Mutational analysis of a nanobody against a DUF190 domain-containing protein

The surface covered by the binder in this study consisted of two helical stretches of the target and their neighboring loops, with a mixture of nonpolar, polar and charged side chains. The target was a DUF190 domain-containing protein from Mesorhizobium, possibly a single domain of it, and the binder was a nanobody (VHH) of 119 residues. All structures were modelled, so every effect on binding is a prediction rather than a measurement.

Target sequence: MVLIEILLPLNDNLGNPFPREVYKHLQEQLTEKFGGVTAYTRSPASGTWNDEAGATRHDEVVLFEIMAETLDAAFWQTLKGKLADQFEQDDVIVRATEITCL

Starting nanobody: EVQLVESGGGVVQPGGSLRLSCAASGFTFSDYNMSWVRQAPGKGPEWVSRITGFGNIPYYADSVKGRFTISRDNSKNTLYLQMNSLRPEDTALYYCARWVRERNSYDSSSQGTLVTVSS

The two are predicted to dock like this:
């Protein structure tokens, strides 16, 4: 089996949040194809010295996790490109790890 | 060659409505995020609305939310902006743009269409 992880920005390049519908559309499409998708907001650790007054960081991401029996590289390469364009990014992280489900 | 041609601008009274169109050619329209941008006299450009290529998901600047509706018809390679409840502050040159990942920007090659809201 493979675990596929997709990391998407929470905010656009102007600092505005993307509408929930962009994430919902992706979740629905992947659920239809793979039967189940977990999506959650993930914040990188920012360190304990990050107490600068009023500072706002755009480090938060939305993580999608998909388990698939096999890795269809062509599908994921195509989706990666579409997501990069949809989220107005140079690139989107899509990574696959071999896993064993117990 | 990428071409974007806007139409549908004009003069309208406050509270009126207009529908803008943007005819696109020279690229696979359905693959691209599209946007409407406006530029009022003496001001810099202001994005108005965007619609994704993937999923056709619209989103809006706060100043137009609830009044304007962006849409696209991929079979006609056409982007639309339905503008309702128009205000004098909506007076601007409106133009469409497409997202270009290689340039990390929304690009436009068009002259736009003028919208004037006056009593």
């Amino acid at each position: 089996m493979v675990l596929i992880e997709i990391l998407l920005p929470l905010n656009d390049n102007l600092g505005n949040p993307f509408p929930r519908e962009v994430y919902k559309h992706l979740q629905e499409q992947l659920t239809e194809k793979f039967g189940g998708v977990t999506a959650y907001t993930r914040s990188p650790a920012s360190g304990t010295w990050n107490d600068e007054a009023g500072a706002t960081r755009h480090d938060e991401v939305v993580l999608f996790e998909i388990m698939a029996e096999t890795l269809d590289a062509a599908f994921w390469q195509t989706l990666k490109g579409k997501l990069a364009d949809q989220f107005e990014q140079d690139d989107v992280i899509v990574r696959a790890t071999e896993i064993t489900c117990l | 060659e990428v071409q974007l041609v806007e139409s549908g601008g004009g003069v309208v009274q406050p509270g009126g409505s207009l529908r803008l169109s943007c005819a696109a050619s020279g690229f696979t329209f359905s693959d691209y995020n599209m946007s409407w941008v406006r530029q009022a006299p003496g001001k810099g450009p202001e994005w108005v609305s965007r619609i994704t290529g993937f999923g056709n998901i619209p989103y809006y600047a706060d100043s137009v939310k609830g009044r304007f509706t962006i849409s696209r018809d991929n079979s006609k390679n056409t982007l639309y902006l339905q503008m309702n409840s128009l205000r004098p502050e909506d007076t601007a040159l409106y133009y469409c743009a497409r997202w270009v990942r290689e340039r990390n920007s929304y690009d436009s090659s068009s002259q736009g269409t003028l919208v004037t809201v006056s009593s």

Residues were numbered sequentially along each chain, without an antibody scheme. The target helices contributed residues from Glu21 to Gln29 and from Leu79 to Gln86, while the loops contributed Phe18, Pro19 and Glu88 to Asp90. Each step mutated the best nanobody so far, called the reference, and was compared with it.

Step 1. The mutation R101N replaced an arginine that formed a salt bridge with target Asp85 and lay against target Ala84, Gln89 and Asp90. Predicted affinity decreased, and the starting design remained the reference. The variant could not be placed reliably on the target. Asparagine is shorter and uncharged, so it probably lacked both the reach and the attraction to acidic groups that arginine supplied.

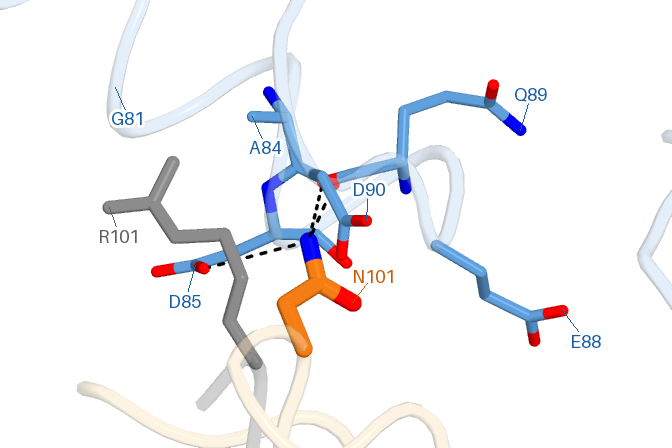
The R101N mutation, with the old side chain in gray, the new one in orange and target residues, including Ala84, Asp85, Gln89 and Asp90, in blue. The close-ups each come from a single predicted structure, whose polar contacts are dashed; a bond that most other predictions lack is treated as absent in the text.

Step 2. Binder Tyr106, which rested against target Glu88 and hydrogen-bonded to it, was changed by Y106K. The variant underperformed in silico and was set aside. Its binding geometry was uncertain. Although lysine can pair with glutamate, a flexible chain may have been a poor substitute for a ring that offered a flat surface and held its hydroxyl in place.

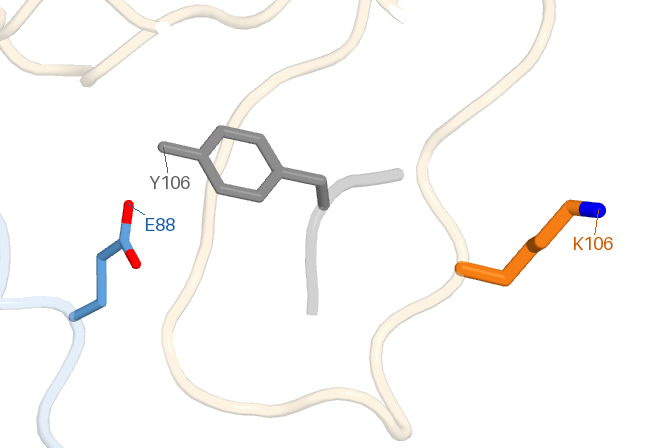
Y106K beside target Glu88, with the variant superimposed on the reference pose.

Step 3. The mutation P58M removed a proline that only grazed target Pro19. Computed binding went down, so proline was retained. No well-defined complex emerged, and so marginal a contact does not explain the loss. Proline may have restrained the backbone that carried the neighboring binder residues Ile57 and Tyr59.

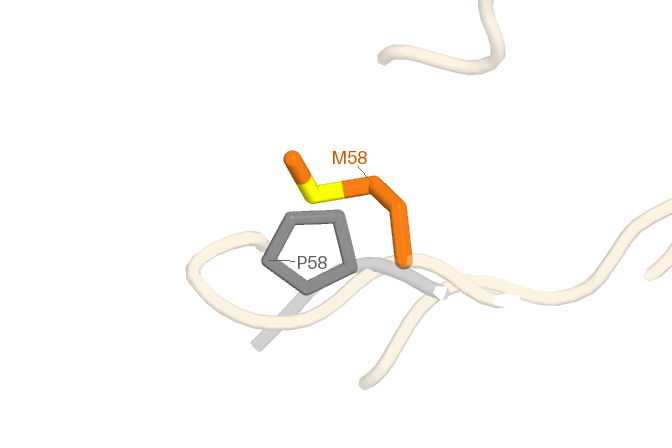
P58M, with no target residue near enough to be drawn.

Step 4. The double mutation G55L/N56I altered a glycine that brushed target His25 and an asparagine with no persistent target contact. Predicted affinity increased greatly, and this variant became the reference. Leu55 nestled against target Val22, His25, Leu26 and Gln86, and its backbone hydrogen-bonded to Gln86, which Ile56 touched only lightly. Binder Thr52 and Asn33 gained hydrogen bonds to target Gln86 and Glu88, respectively. Backbone-mediated bonds linking binder Asn33 and Phe54 to target Gln86 were lost, as was the salt bridge from binder Arg50 to target Asp12. Leucine probably filled a partly nonpolar space between the helices, although this step did not separate the effects of the two mutations.

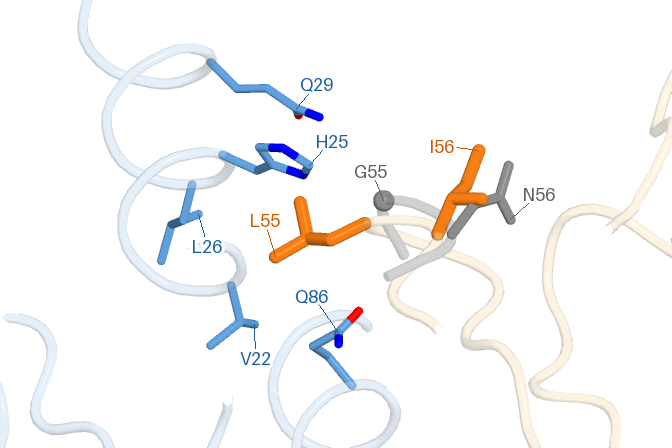
G55L/N56I with target Val22, His25, Leu26, Gln29 and Gln86.

Step 5. In F54Y/L55E, the phenylalanine being replaced contacted target Leu26, Gln29, Leu79, Lys82 and Leu83, and the leucine contacted target Val22, His25, Leu26 and Gln86. The pair was predicted to weaken binding severely and was not kept. Tyr54 hydrogen-bonded to target Gln29 and lay against Leu79, Lys82 and Gln86, but Glu55 made only glancing contacts with target His25, Gln29 and Gln86. Among other shifts, binder Thr52 lost its hydrogen bond to target Gln86. A likely cause was the exchange of leucine's nonpolar packing for a carboxylate, which is costly to remove from water.

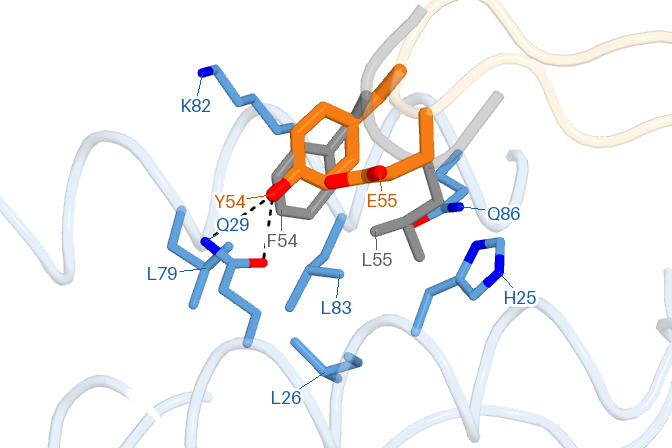
F54Y/L55E with target His25, Leu26, Gln29, Leu79, Lys82, Leu83 and Gln86.

Step 6. The mutation T52N exchanged a threonine that both touched and hydrogen-bonded to target Gln86. By the model, the variant was much less likely to bind, and the reference stood. No dependable arrangement of the two proteins was found. Asparagine also forms hydrogen bonds, but its polar atoms lie farther from the backbone, and the site may have required the compact, branched shape of threonine.

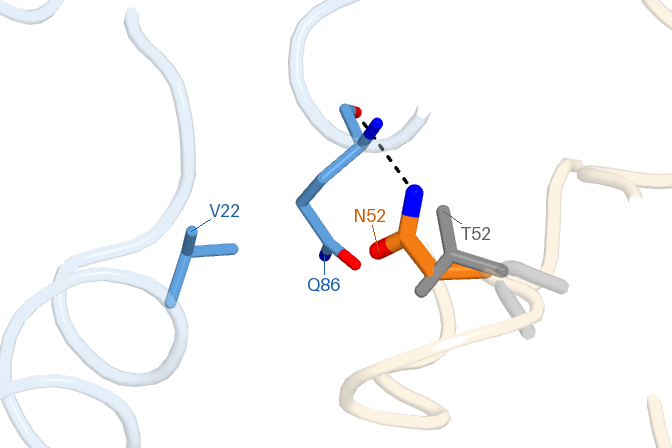
T52N with target Val22 and Gln86.

Step 7. Binder Ile57, the site of I57H, lay along target Glu21, Val22 and His25. Computed binding went up, and the mutation was carried into a new reference. His57 kept the contact with target Val22 and met Pro19 in place of Glu21 and His25, while binder Tyr59 lost its contact with target Phe18. Flat aromatic rings often sit favorably against proline, which may have helped, but the contacts alone did not clearly account for the gain.

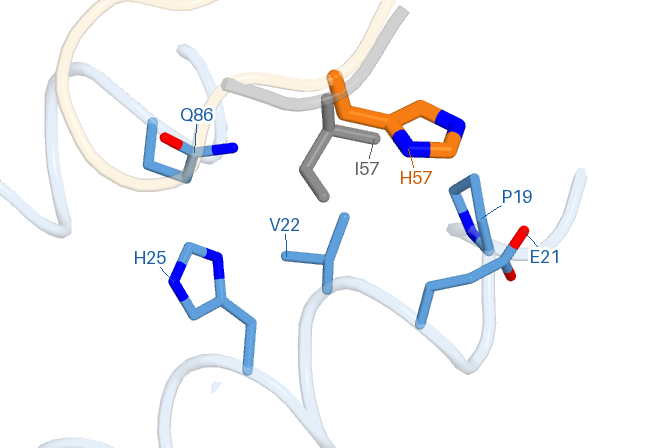
I57H with target Pro19, Glu21, Val22, His25 and Gln86.

Step 8. The mutation L55S shortened the leucine that spanned target Val22, His25, Leu26 and Gln86. Predicted affinity decreased sharply, and Leu55 stayed. The model gave no trustworthy placement for the variant. A small polar serine presumably left the space between the helices unfilled, and as a single mutation it pointed to the importance of the leucine side chain itself.

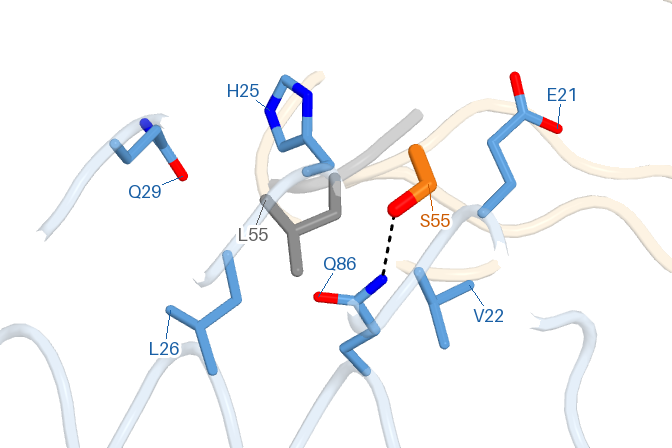
L55S with nearby target residues, including Val22, His25, Leu26 and Gln86.

Step 9. Binder Asn33, which hydrogen-bonded to the backbone of target Asp85, was changed by N33H. The variant underperformed in silico by a wide margin and was dropped. His33 preserved the hydrogen bond and also pressed against Asp85, and binder Leu55 gained contact with target Phe87. However, binder Trp99 no longer lay against target Glu88, and binder Arg101 lost its contact with target Ala84 and its hydrogen bond to the Gly81 backbone. The larger ring seemed to keep its own interaction at the expense of its neighbors.

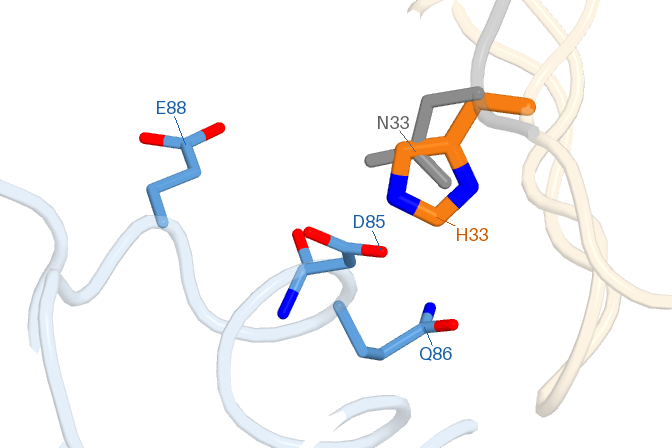
N33H with target Asp85, Gln86 and Glu88.

Step 10. The mutation N104L replaced an asparagine that scarcely reached target Glu88. It was predicted to strengthen binding and joined the reference. Leu104 settled against target Gln89 and Asp90, and binder Arg101 gained packing contacts with target Gly81 and Asp90. Even polar residues have methylene groups and backbone surface against which leucine can lie, so the benefit probably came from closer coverage of this loop.

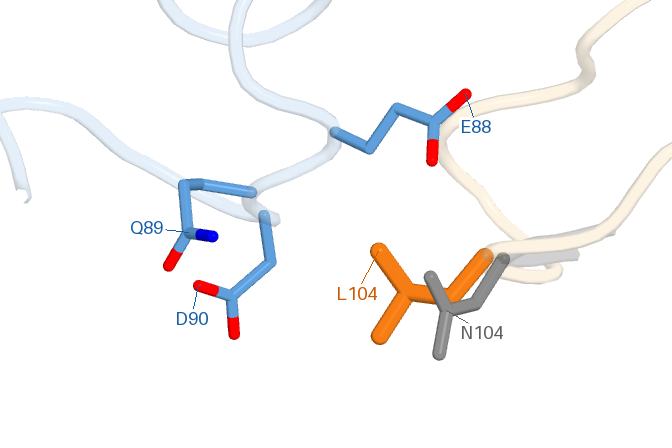
N104L with target Glu88, Gln89 and Asp90.

Step 11. The pair T52E/W99R changed the threonine bonded to target Gln86 and a tryptophan that hydrogen-bonded to target Asp85 while covering Asp85 and Glu88. Computed binding went down steeply, and neither mutation was kept. The complex was too uncertain for new contacts to be assigned. Glutamate may have been too long or too highly charged for position 52, and arginine, despite its complementary charge, may not have replaced the broad indole ring. The two effects could not be separated.

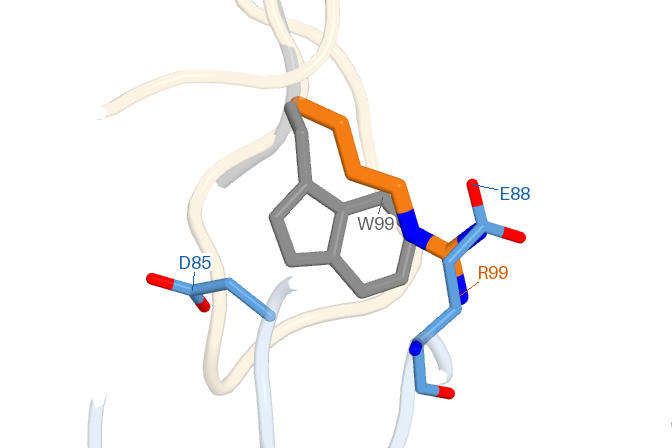
W99R with target Asp85 and Glu88, with the variant overlaid on the reference pose.

Step 12. The mutations L55F/Y59M involved the leucine next to target Val22, His25, Leu26 and Gln86 and a tyrosine resting on target Pro19. The variant was far less likely to bind, by the model, so the reference was unchanged. Phe55 retained most of leucine's interactions, including the backbone hydrogen bond to target Gln86, but lost Val22. Met59 left target Pro19 and only skimmed Asp12. A poorer fit of the rigid ring at position 55, the loss of a ring at position 59, or both could have been responsible.

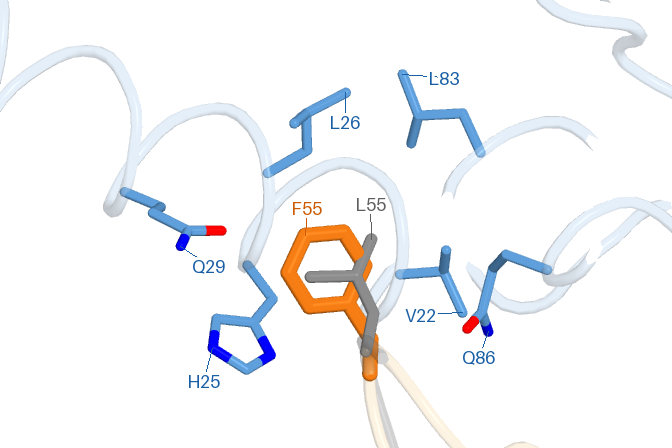
L55F with target Val22, His25, Leu26, Gln29, Leu83 and Gln86.

Step 13. In H57G/Y106P, the original histidine contacted target Pro19 and Val22, and the tyrosine touched and hydrogen-bonded to target Glu88. Predicted affinity decreased greatly, and both original residues were retained. The model did not settle on a binding mode. Glycine has no side chain for packing, while proline lacks a hydroxyl and restricts the backbone, so either mutation could have disrupted its part of the interface.

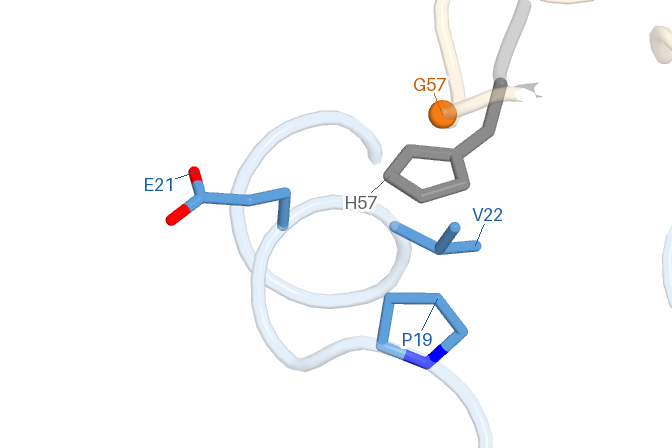
H57G with target Pro19, Glu21 and Val22, with the variant superimposed on the reference pose.

Step 14. The mutation F54Y was made alone, at a phenylalanine that now contacted target Leu79, Lys82 and Leu83. Computed binding was essentially unchanged, and the reference kept Phe54. Tyr54 maintained those contacts and added packing and a hydrogen bond with target Gln29. The new bond may simply have repaid the cost of taking the hydroxyl out of water. This tolerance suggested that L55E caused most of the loss in step 5, although the reference had since changed.

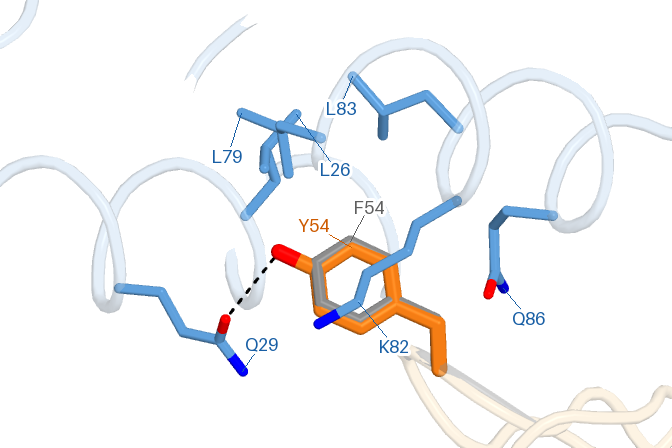
F54Y with nearby target residues, including Gln29, Leu79, Lys82 and Leu83.

Step 15. The same phenylalanine, still against target Leu79, Lys82 and Leu83, was the site of F54N. This mutation was predicted to weaken binding markedly and was discarded. No reliable bound structure was obtained. Since tyrosine was tolerated and asparagine was not, the position probably needed a large ring to cover the target leucines and the hydrocarbon portion of Lys82.

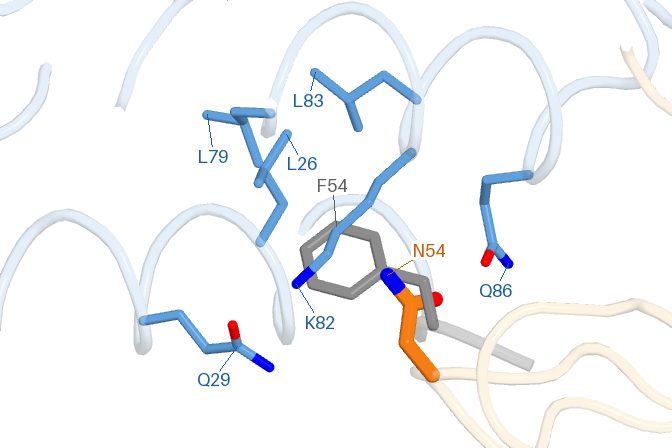
F54N with target residues including Leu79, Lys82 and Leu83, with the variant overlaid on the reference pose.

Step 16. The mutation N33K replaced the asparagine hydrogen-bonded to the backbone of target Asp85. The variant fell far short of the reference in silico, and Asn33 was retained. Lys33 lost that bond and only brushed target Asp85 and Glu88. Binder Leu55 gained contact with target Phe87, but binder Trp99 lost its hydrogen bond and packing with target Asp85, and binder Arg50 no longer packed against target Glu88. As with histidine, a larger side chain apparently disturbed its neighbors, and a complementary charge did not compensate.

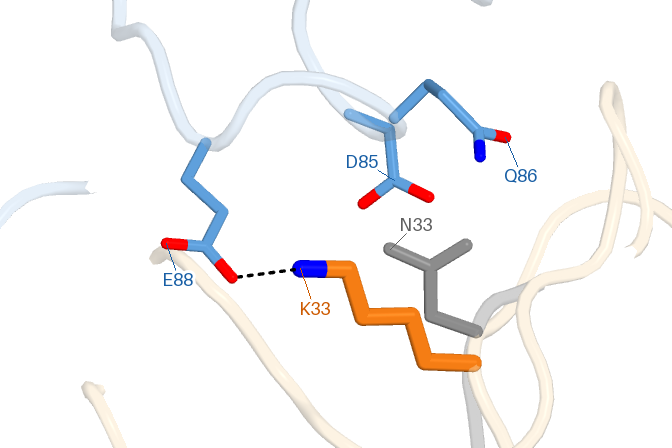
N33K with target Asp85, Gln86 and Glu88.

The best design overall was the reference established in step 10, carrying G55L/N56I/I57H/N104L. It far outperformed the starting nanobody in silico, and its interface was predicted with confidence.

Final nanobody: EVQLVESGGGVVQPGGSLRLSCAASGFTFSDYNMSWVRQAPGKGPEWVSRITGFLIHPYYADSVKGRFTISRDNSKNTLYLQMNSLRPEDTALYYCARWVRERLSYDSSSQGTLVTVSS

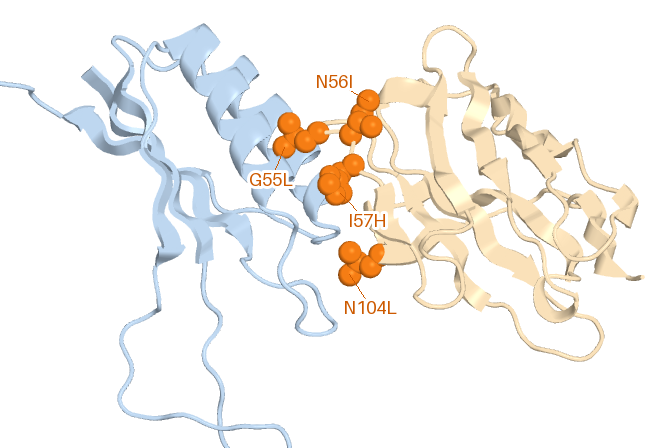
The whole final complex, with the target in pale blue, the binder in pale orange and the side chains that differ from the start as orange spheres.

Against this target, the predictions favored nonpolar side chains fitted closely to the helices. Binder position 54 suited an aromatic ring, phenylalanine or tyrosine, over target Leu79, Lys82 and Leu83. Position 55 suited leucine, bridging target Val22, His25 and Leu26 to Gln86. Serine there fared much worse, as did the double mutants containing glutamate or phenylalanine. Near target Pro19, the favored arrangement placed the rings of binder His57 and Tyr59 on either side of Pro58 in the sequence.

Along target Asp85 to Asp90, the predictions favored compact hydrogen-bonding residues, binder Asn33 and Thr52, at the Asp85 backbone and Gln86, respectively. Binder Arg50 and Arg101 formed salt bridges with target Glu88 and Asp85, binder Trp99 and Tyr106 combined ring packing with hydrogen bonds to these acids, and binder Leu104 covered target Gln89 and Asp90. The changes to avoid, by the model, were larger side chains at positions 33 and 52, small polar ones at 54, 55 and 101, and positive charges introduced in place of a well-fitted contact merely because an acidic residue lay nearby.